Side-chain chemistry of a minibinder against a glycosyltransferase

The site on this glycosyltransferase mixes basic and acidic side chains with exposed aromatic and aliphatic surface. Any partner faces the problem of covering nonpolar groups while compensating nearby charges for the water they lose. Here a 93-residue minibinder meets the site with its third and fourth helices.

Target sequence: MQRIIYVAGVNRKHLAEHADGVPFWLLSATLLRKYPSWLDGRLKGRKVRWDPGTFSEDAISYPRYRSYIDRYVRSSDDYLQYDEIGDAEATAWYLQDMRRRGYAPIPVMQGNMHYLLRTEPLVAVGGLVRMSKDARRRYLDELFYDHRPASQIHLLGMLNPEWFAPYEQARYGDNTSWIPRDEWNRRKTIEAWLKEYGDQWIEFIPRELVQMAMGF

Starting binder sequence: SLQERIYRALDILIKKTLAGEKFTEDELALLAALKDAVFNTKEVDDKEFMSMAEDAVWLFLLSAASTSERALRFARRLVRRIYNDLKEDRENQ

Structure prediction before any mutation:
Amino acid sequence: MQRIIYVAGVNRKHLAEHADGVPFWLLSATLLRKYPSWLDGRLKGRKVRWDPGTFSEDAISYPRYRSYIDRYVRSSDDYLQYDEIGDAEATAWYLQDMRRRGYAPIPVMQGNMHYLLRTEPLVAVGGLVRMSKDARRRYLDELFYDHRPASQIHLLGMLNPEWFAPYEQARYGDNTSWIPRDEWNRRKTIEAWLKEYGDQWIEFIPRELVQMAMGF
Amino acid sequence: SLQERIYRALDILIKKTLAGEKFTEDELALLAALKDAVFNTKEVDDKEFMSMAEDAVWLFLLSAASTSERALRFARRLVRRIYNDLKEDRENQ
């Protein structure tokens, strides 16, 4: 089965240059904050999955995230629901409210929201990065073998094929490991990333084909 | 301007909500007037501002009506993010 990885963390122009070879971008409304002028020239021929970025008290407000969707989300894009990390009741409320307002967000599963795995075509699962490898394995085994999702699943923050291969419905991932840090040798460029992972477990749609299909 | 009067009313009620204090009779009257202005005016062109104002009014009503600690913490969290966005917009004029 081919899987799709989104390049996450493209929040500055020079990072966008390094991510040019990847047609799937996960963009954070909180990290971008104001929609930058350089971004429009970079989105042609790409599919974007938008993320509210609600990991801090400094996250954009819920009404501002709705405005971001109204103004900047293209018909070719999709977007995660506004969520509250660590608060499944609030997260469920945001999903219901976004749908009542006419939005069609990707649900973000937390807590007892397992009913989504039977009703939704696509569900995002977070909180995985913070787990130890053993805890993450147990969690994903429970999710996929016990709950048996009908949904396709986006594993937030996951890149390594080991977290996808046992699970047929684990179709999407994203990661920031390509972004340089002060110790460059501990990070992989996108080229090295694609060379290691890209031909077996991760599918890339050539940017040129996406541009042709969208009439650019 | 009407938008400036709405902003000033929001600022008062937000600060009270973030402090965890109940609204006085005067503040409840202010909330009623704010609700009327926000939901009935056609004179404010700033759609994002008005969307934030509408959500804030809903949260003030929740805060005024509820005795649930969980509901009050939820309202305070959301009001804080709205306030931060409102202040950021005002500072960037």
């Amino acid at each position: 089965m081919q899987r799709i990885i989104y390049v996450a963390g493209v929040n500055r122009k020079h990072l966008a240059e390094h991510a040019d070879g990847v047609p799937f971008w996960l963009l954070s409304a909180t990290l971008l904050r104001k929609y930058p002028s350089w971004l429009d020239g970079r989105l042609k021929g790409r599919k974007v999955r938008w993320d509210p970025g609600t990991f801090s008290e400094d996250a954009i407000s819920y009404p501002r995230y709705r405005s971001y969707i109204d103004r900047y989300v293209r018909s070719s894009d999709d977007y995660l629901q506004y969520d509250e990390i660590g608060d499944a009741e609030a997260t469920a409320w945001y999903l219901q409210d976004m749908r009542r307002r006419g939005y069609a967000p990707i649900p973000v599963m937390q807590g007892n929201m397992h009913y989504l795995l039977r009703t939704e075509p696509l569900v995002a699962v977070g909180g995985l990065v913070r787990m130890s490898k053993d805890a993450r394995r147990r969690y994903l085994d429970e999710l996929f073998y016990d709950h048996r999702p009908a949904s396709q699943i986006h594993l937030l923050g996951m890149l390594n094929p080991e977290w996808f291969a046992p699970y047929e419905q684990a179709r999407y991932g994203d990661n920031t490991s390509w972004i340089p840090r002060d110790e460059w040798n501990r990070r992989k460029t996108i080229e090295a990333w694609l060379k290691e992972y890209g031909d077996q477990w991760i599918e890339f749609i050539p940017r040129e084909l996406v541009q042709m299909a969208m009439g650019f | 301007s009407l938008q400036e009067r709405i902003y000033r009313a929001l600022d008062i009620l937000i600060k009270k909500t973030l402090a965890g204090e109940k609204f006085t009779e005067d503040e409840l009257a202010l909330l009623a007037a704010l609700k009327d202005a926000v939901f009935n005016t056609k004179e404010v062109d700033d759609k994002e501002f008005m969307s934030m104002a509408e959500d804030a009014v809903w949260l003030f009503l929740l805060s005024a009506a509820s005795t649930s600690e969980r509901a009050l913490r939820f309202a305070r969290r959301l009001v804080r993010r709205i306030y931060n966005d409102l202040k950021e917009d005002r500072e960037n004029q």

All structures and binding outcomes here are computational estimates, and none has been measured. Each candidate makes one swap in the parent, the best binder up to that point.

The first candidate, Asp85Pro, replaces a helix 4 aspartate that hydrogen-bonds to target Ser61, including its backbone, and lies against Arg64. The swap is predicted to be severely damaging, and no reliable binding pose emerges. Proline cannot make those hydrogen bonds and probably distorts the helix.

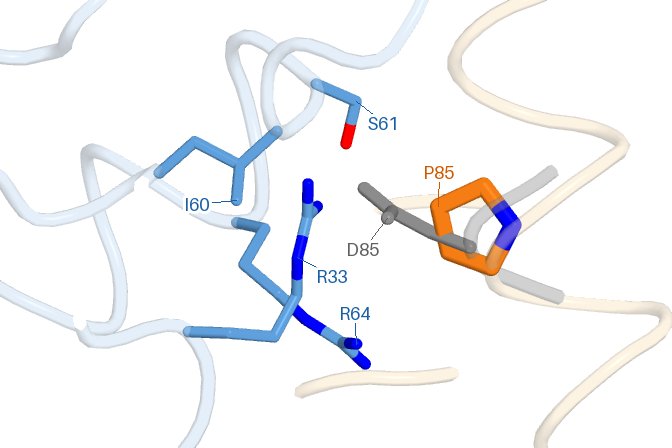
Asp85Pro laid onto the parent's pose near Ser61 and Arg64, with the old side chain gray, the new one orange and target residues blue. Throughout, dashed lines are the polar contacts of just the one model drawn; the text follows the consensus of the predictions, so the two can differ.

Asp85Phe exchanges the same partner of target Ser61 for an aromatic ring. This candidate is predicted to bind far more weakly, and its placement is also uncertain. Since phenylalanine is compatible with a helix, the lost carboxylate is a plausible common cause. Asp85 stays.

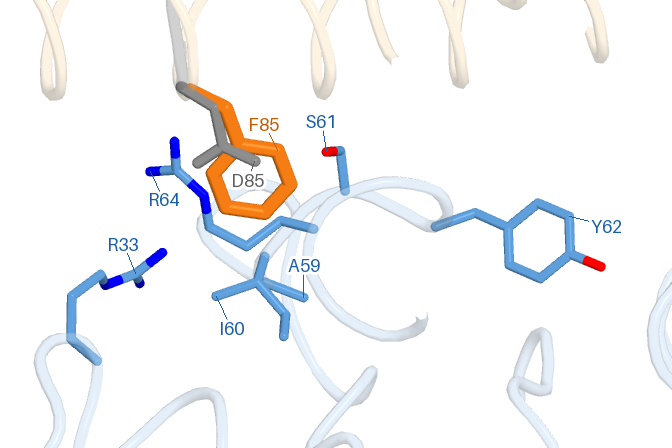
Asp85Phe laid onto the parent's pose near target Ser61, Tyr62 and Arg64.

On helix 3, Ser51Phe replaces a serine hydrogen-bonded to target Arg66. The swap is expected to enhance affinity and is carried forward. The ring rests against target Arg66 and Ser67, and the surface it covers apparently outweighs both the hydrogen bond and a lost contact between binder Leu78 and target Tyr94.

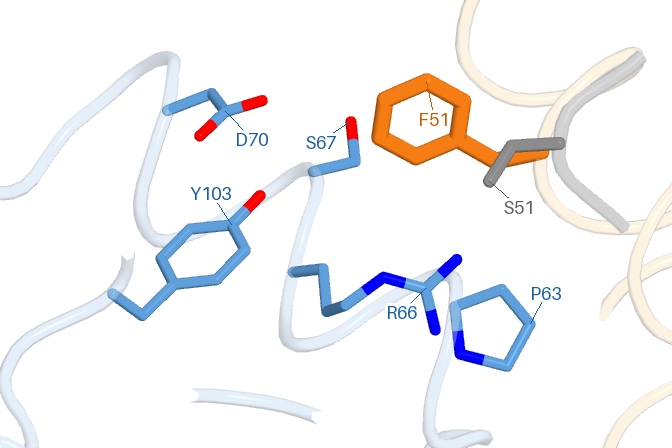
Ser51Phe with target Pro63, Arg66 and Ser67.

Leu78Val shortens that helix 4 leucine, which now lies against target Tyr62. The result is inferior by the score, so leucine remains. Valine only grazes target Tyr94, suggesting that it is too short to engage either ring well.

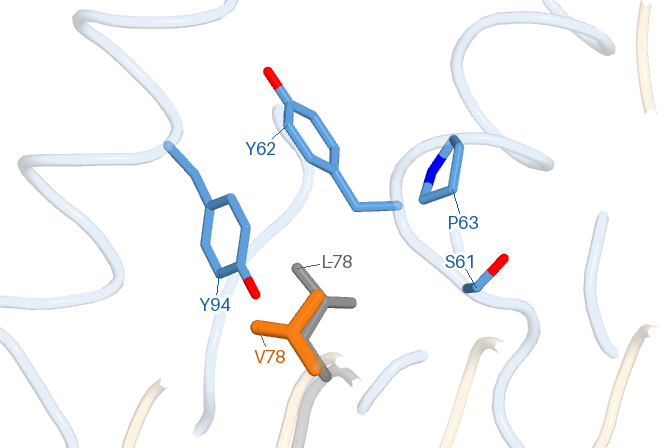
Leu78Val with target Tyr62, Pro63 and Tyr94.

Phe74Lys alters a helix 4 residue nestled against target Ala90, Trp93 and Tyr94. It is computed to be highly unfavorable and is dropped. No dependable complex is modelled, but trading a ring for a charge in this hydrophobic patch likely sacrifices packing and adds a desolvation cost.

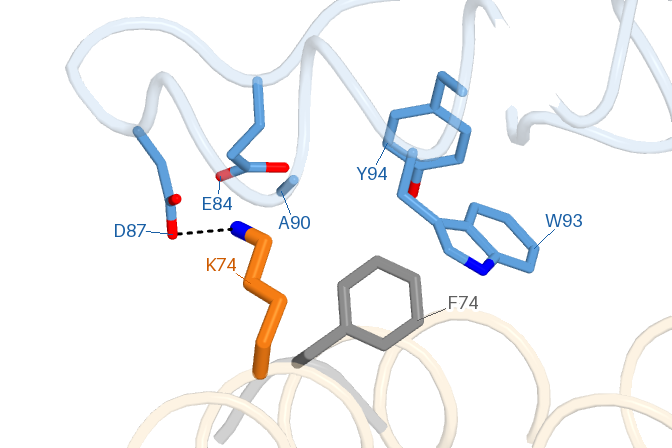
Phe74Lys with target Ala90, Trp93 and Tyr94.

Trp58Phe changes a helix 3 tryptophan that has no consistent contact with the target. This candidate is predicted to bind more tightly and becomes the parent. Phe58 meets target Trp93, perhaps because the smaller ring can settle where the indole cannot.

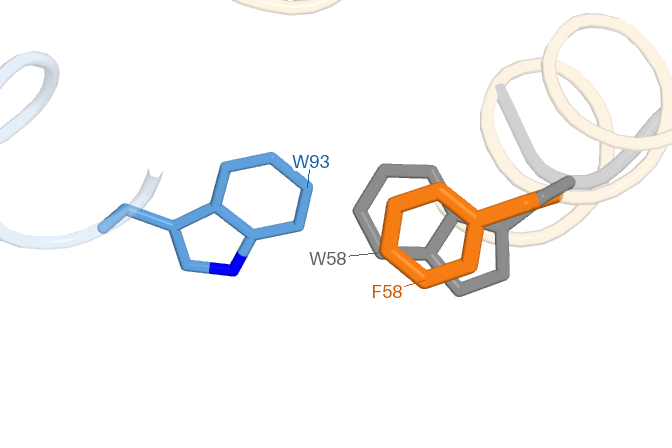
Trp58Phe with target Trp93.

Glu48Asp shortens a helix 3 glutamate that lies along target Arg64 and Ser67 and forms salt bridges with Arg64 and Arg71. The swap is predicted to be tolerated, with no clear gain, so Glu48 stays. Aspartate keeps the Arg71 bridge and hydrogen-bonds to Ser67, while target Arg64 loses its bridges to binder positions 48, 85 and 88. The contacts do not readily explain why these losses cost so little.

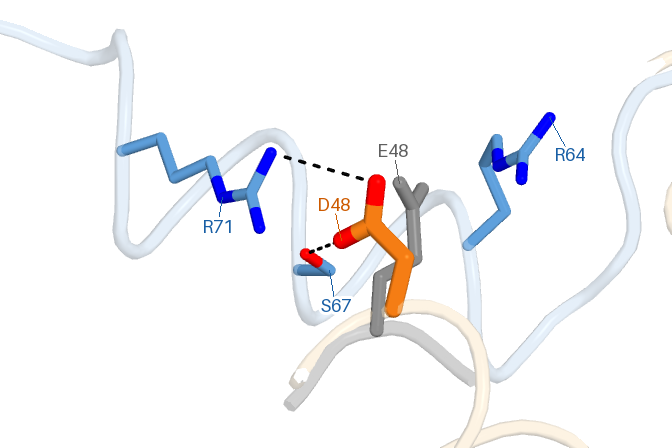
Glu48Asp with target Arg64, Ser67 and Arg71.

Asp55Glu lengthens a helix 3 aspartate that touches target Pro63 and forms salt bridges with Arg66 and Arg101. It is expected to reduce affinity sharply, and the binder can no longer be placed with confidence. Because the charge is unchanged, the exact reach of the carboxylate probably matters.

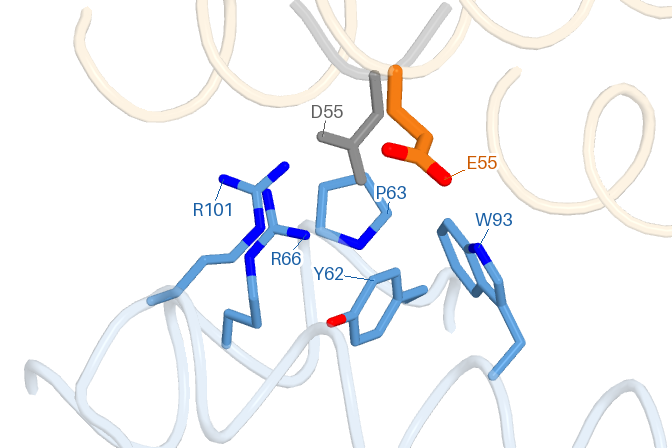
Asp55Glu with target Pro63, Arg66 and Arg101.

Asp55Trp puts a large neutral ring in place of the same arginine-paired aspartate. The candidate is far inferior by the score and lacks a trustworthy pose. Together, the two swaps suggest a need for a side chain that is both short and acidic, and Asp55 is retained.

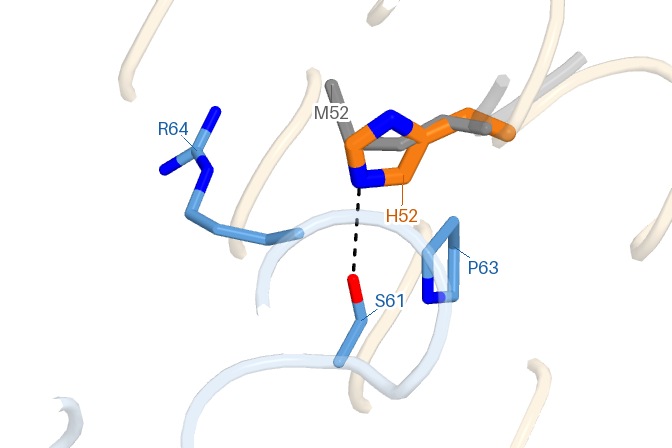
Asp55Trp with target Tyr62, Pro63, Arg66 and Arg101.

Met52His replaces a helix 3 methionine resting on target Pro63. This swap is computed to be strongly unfavorable and is discarded. The binding geometry is unresolved, but a rigid, polar imidazole may cover the proline less well than a flexible, nonpolar chain.

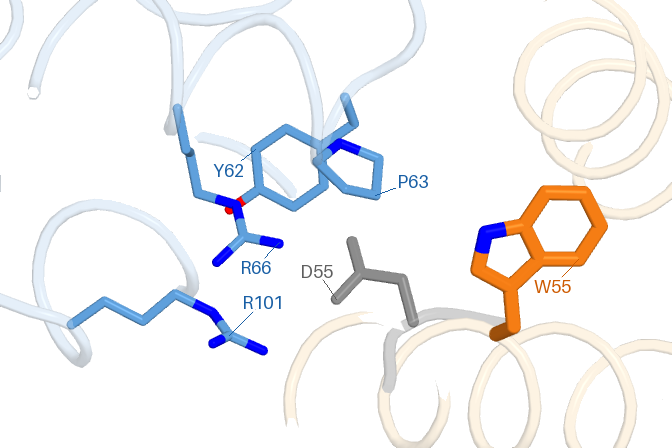
Met52His with target Ser61, Pro63 and Arg64.

Phe51His changes the ring lying across target Arg66 and Ser67. The candidate is predicted to bind more weakly than the parent. Histidine only brushes those residues and Pro63, which suggests that a smaller, more polar ring buries too little surface.

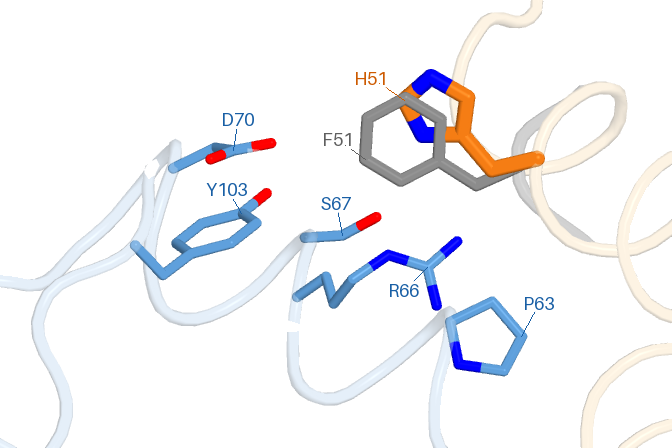
Phe51His with target Pro63, Arg66 and Ser67.

Phe51Trp instead enlarges the ring over target Arg66 and Ser67. It is predicted to be very damaging, so Phe51 stays. Tryptophan touches the same residues, and the contacts therefore leave the loss unexplained, although an awkward fit of the bulkier indole is possible.

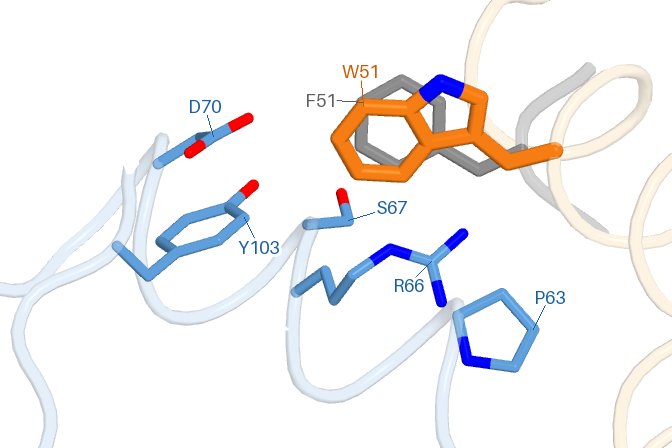
Phe51Trp with target Arg66, Ser67, Asp70 and Tyr103.

Met52Val substitutes a short, branched side chain for the methionine on target Pro63. The swap is expected to reduce affinity greatly and yields no convincing pose. Valine is nonpolar, so hydrophobicity alone seems insufficient. Methionine is kept, and its length and flexibility may be what both replacements lack.

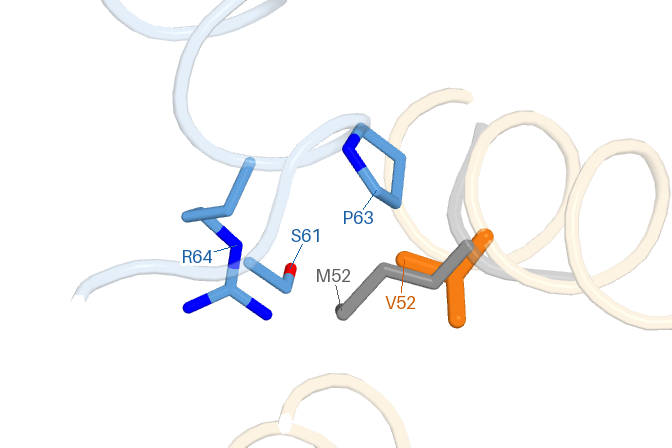
Met52Val with target Ser61, Pro63 and Arg64.

Glu48Gln turns the carboxylate paired with target Arg64 and Arg71 into an amide. This candidate is predicted to bind much more weakly and is set aside, with no well-defined complex. Given that aspartate is tolerated, charge appears to matter more than length here.

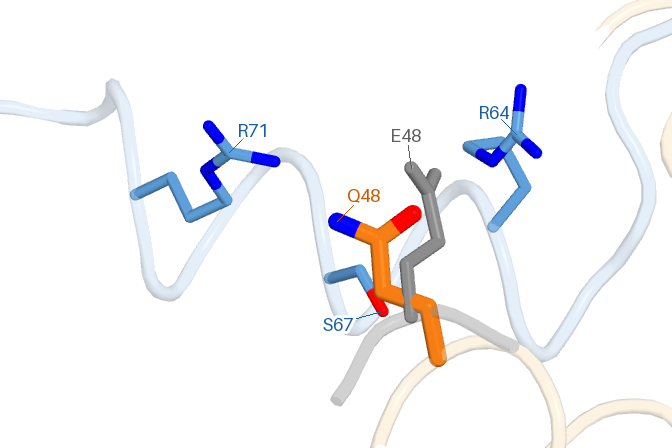
Glu48Gln with target Arg64, Ser67 and Arg71.

Near the end of helix 4, Asn92Tyr replaces an asparagine in glancing contact with target Lys34. The swap is computed to be neutral and is not adopted. Tyrosine finds no lasting partner, as might be expected at the edge of an interface.

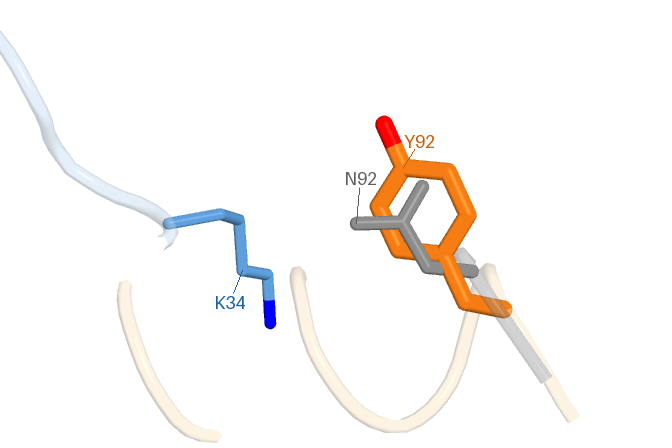
Asn92Tyr with target Lys34.

Leu78Met gives the position beside target Tyr62 a longer, unbranched chain. It is predicted to be advantageous and enters the parent. Methionine reaches both Tyr62 and Tyr94 of the target. Alongside the valine result, this suggests that reach determines how well the aromatic patch is covered.

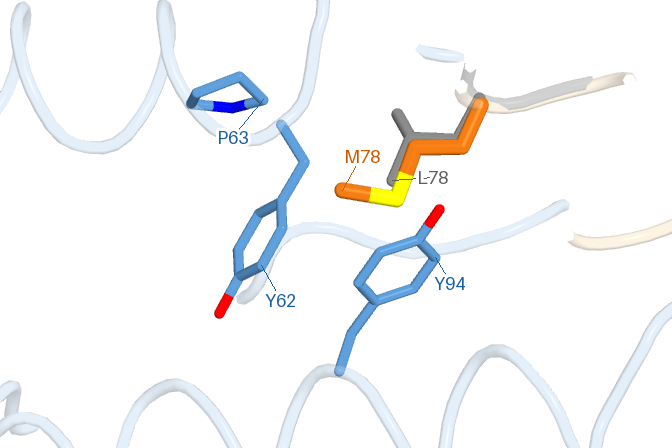
Leu78Met with target Tyr62, Pro63 and Tyr94.

Arg70Lys changes a helix 4 arginine that lies against target Glu89 and forms a salt bridge with it. Affinity is expected to stay about the same, and the parent is unchanged. Lysine reproduces both interactions, so either cation seems to serve.

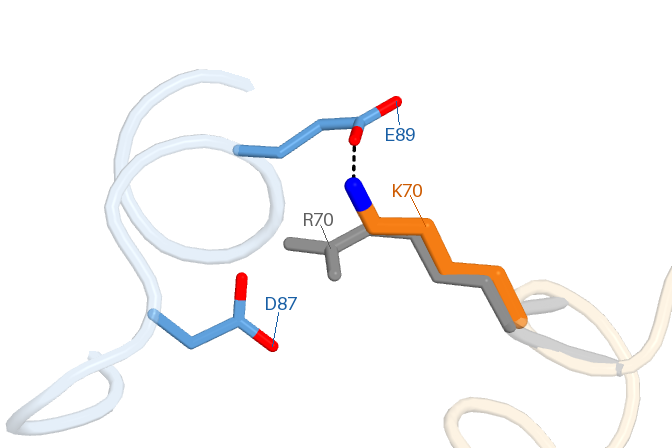
Arg70Lys with target Asp87 and Glu89.

The best design overall carries Ser51Phe, Trp58Phe and Leu78Met. It is far superior to the starting binder by the score, and its interface is modelled with confidence.

Final binder sequence: SLQERIYRALDILIKKTLAGEKFTEDELALLAALKDAVFNTKEVDDKEFMFMAEDAVFLFLLSAASTSERALRFARRMVRRIYNDLKEDRENQ

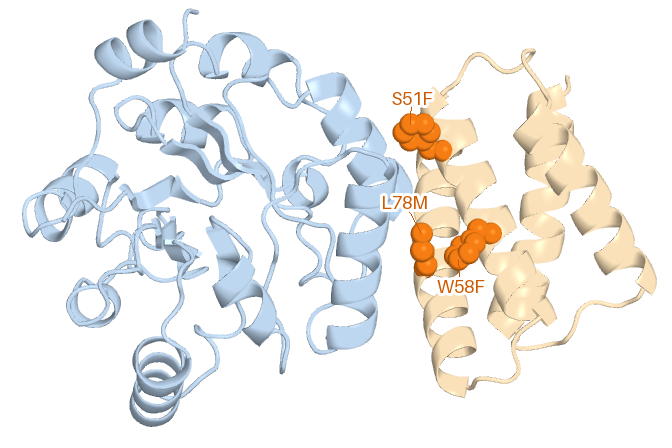
The final complex, with the target pale blue, the binder pale orange and the side chains of Phe51, Phe58 and Met78 as orange spheres.

Against this target, the predictions favor nonpolar side chains of closely matched size. Binder Phe74 covers target Ala90, Trp93 and Tyr94, Phe58 joins it at Trp93, and Met78 spans Tyr62 and Tyr94. Binder Met52 covers target Pro63 together with the untested Ile82, while Phe51 lies across target Arg66 and Ser67. The predictions argue against lysine at position 74, a shorter chain at 78, histidine or valine at 52, histidine at 51, and tryptophan at 51 or 58.

Around these contacts, they favor complementary charges. The binder's position 55 calls for aspartate specifically, facing target Arg66 and Arg101, whereas position 48, near Arg64 and Arg71, accepts either acid but not glutamine. Asp85 is best kept for target Ser61 and Arg64, avoiding proline or a bulky ring. Either arginine or lysine at binder position 70 suits target Glu89, and position 92 seems to contribute little. Binder Arg77 and Arg81 pair with the acidic patch around target Glu84, and binder Glu88 and Asp89 with the basic patch around Arg64, although no swap tests their importance.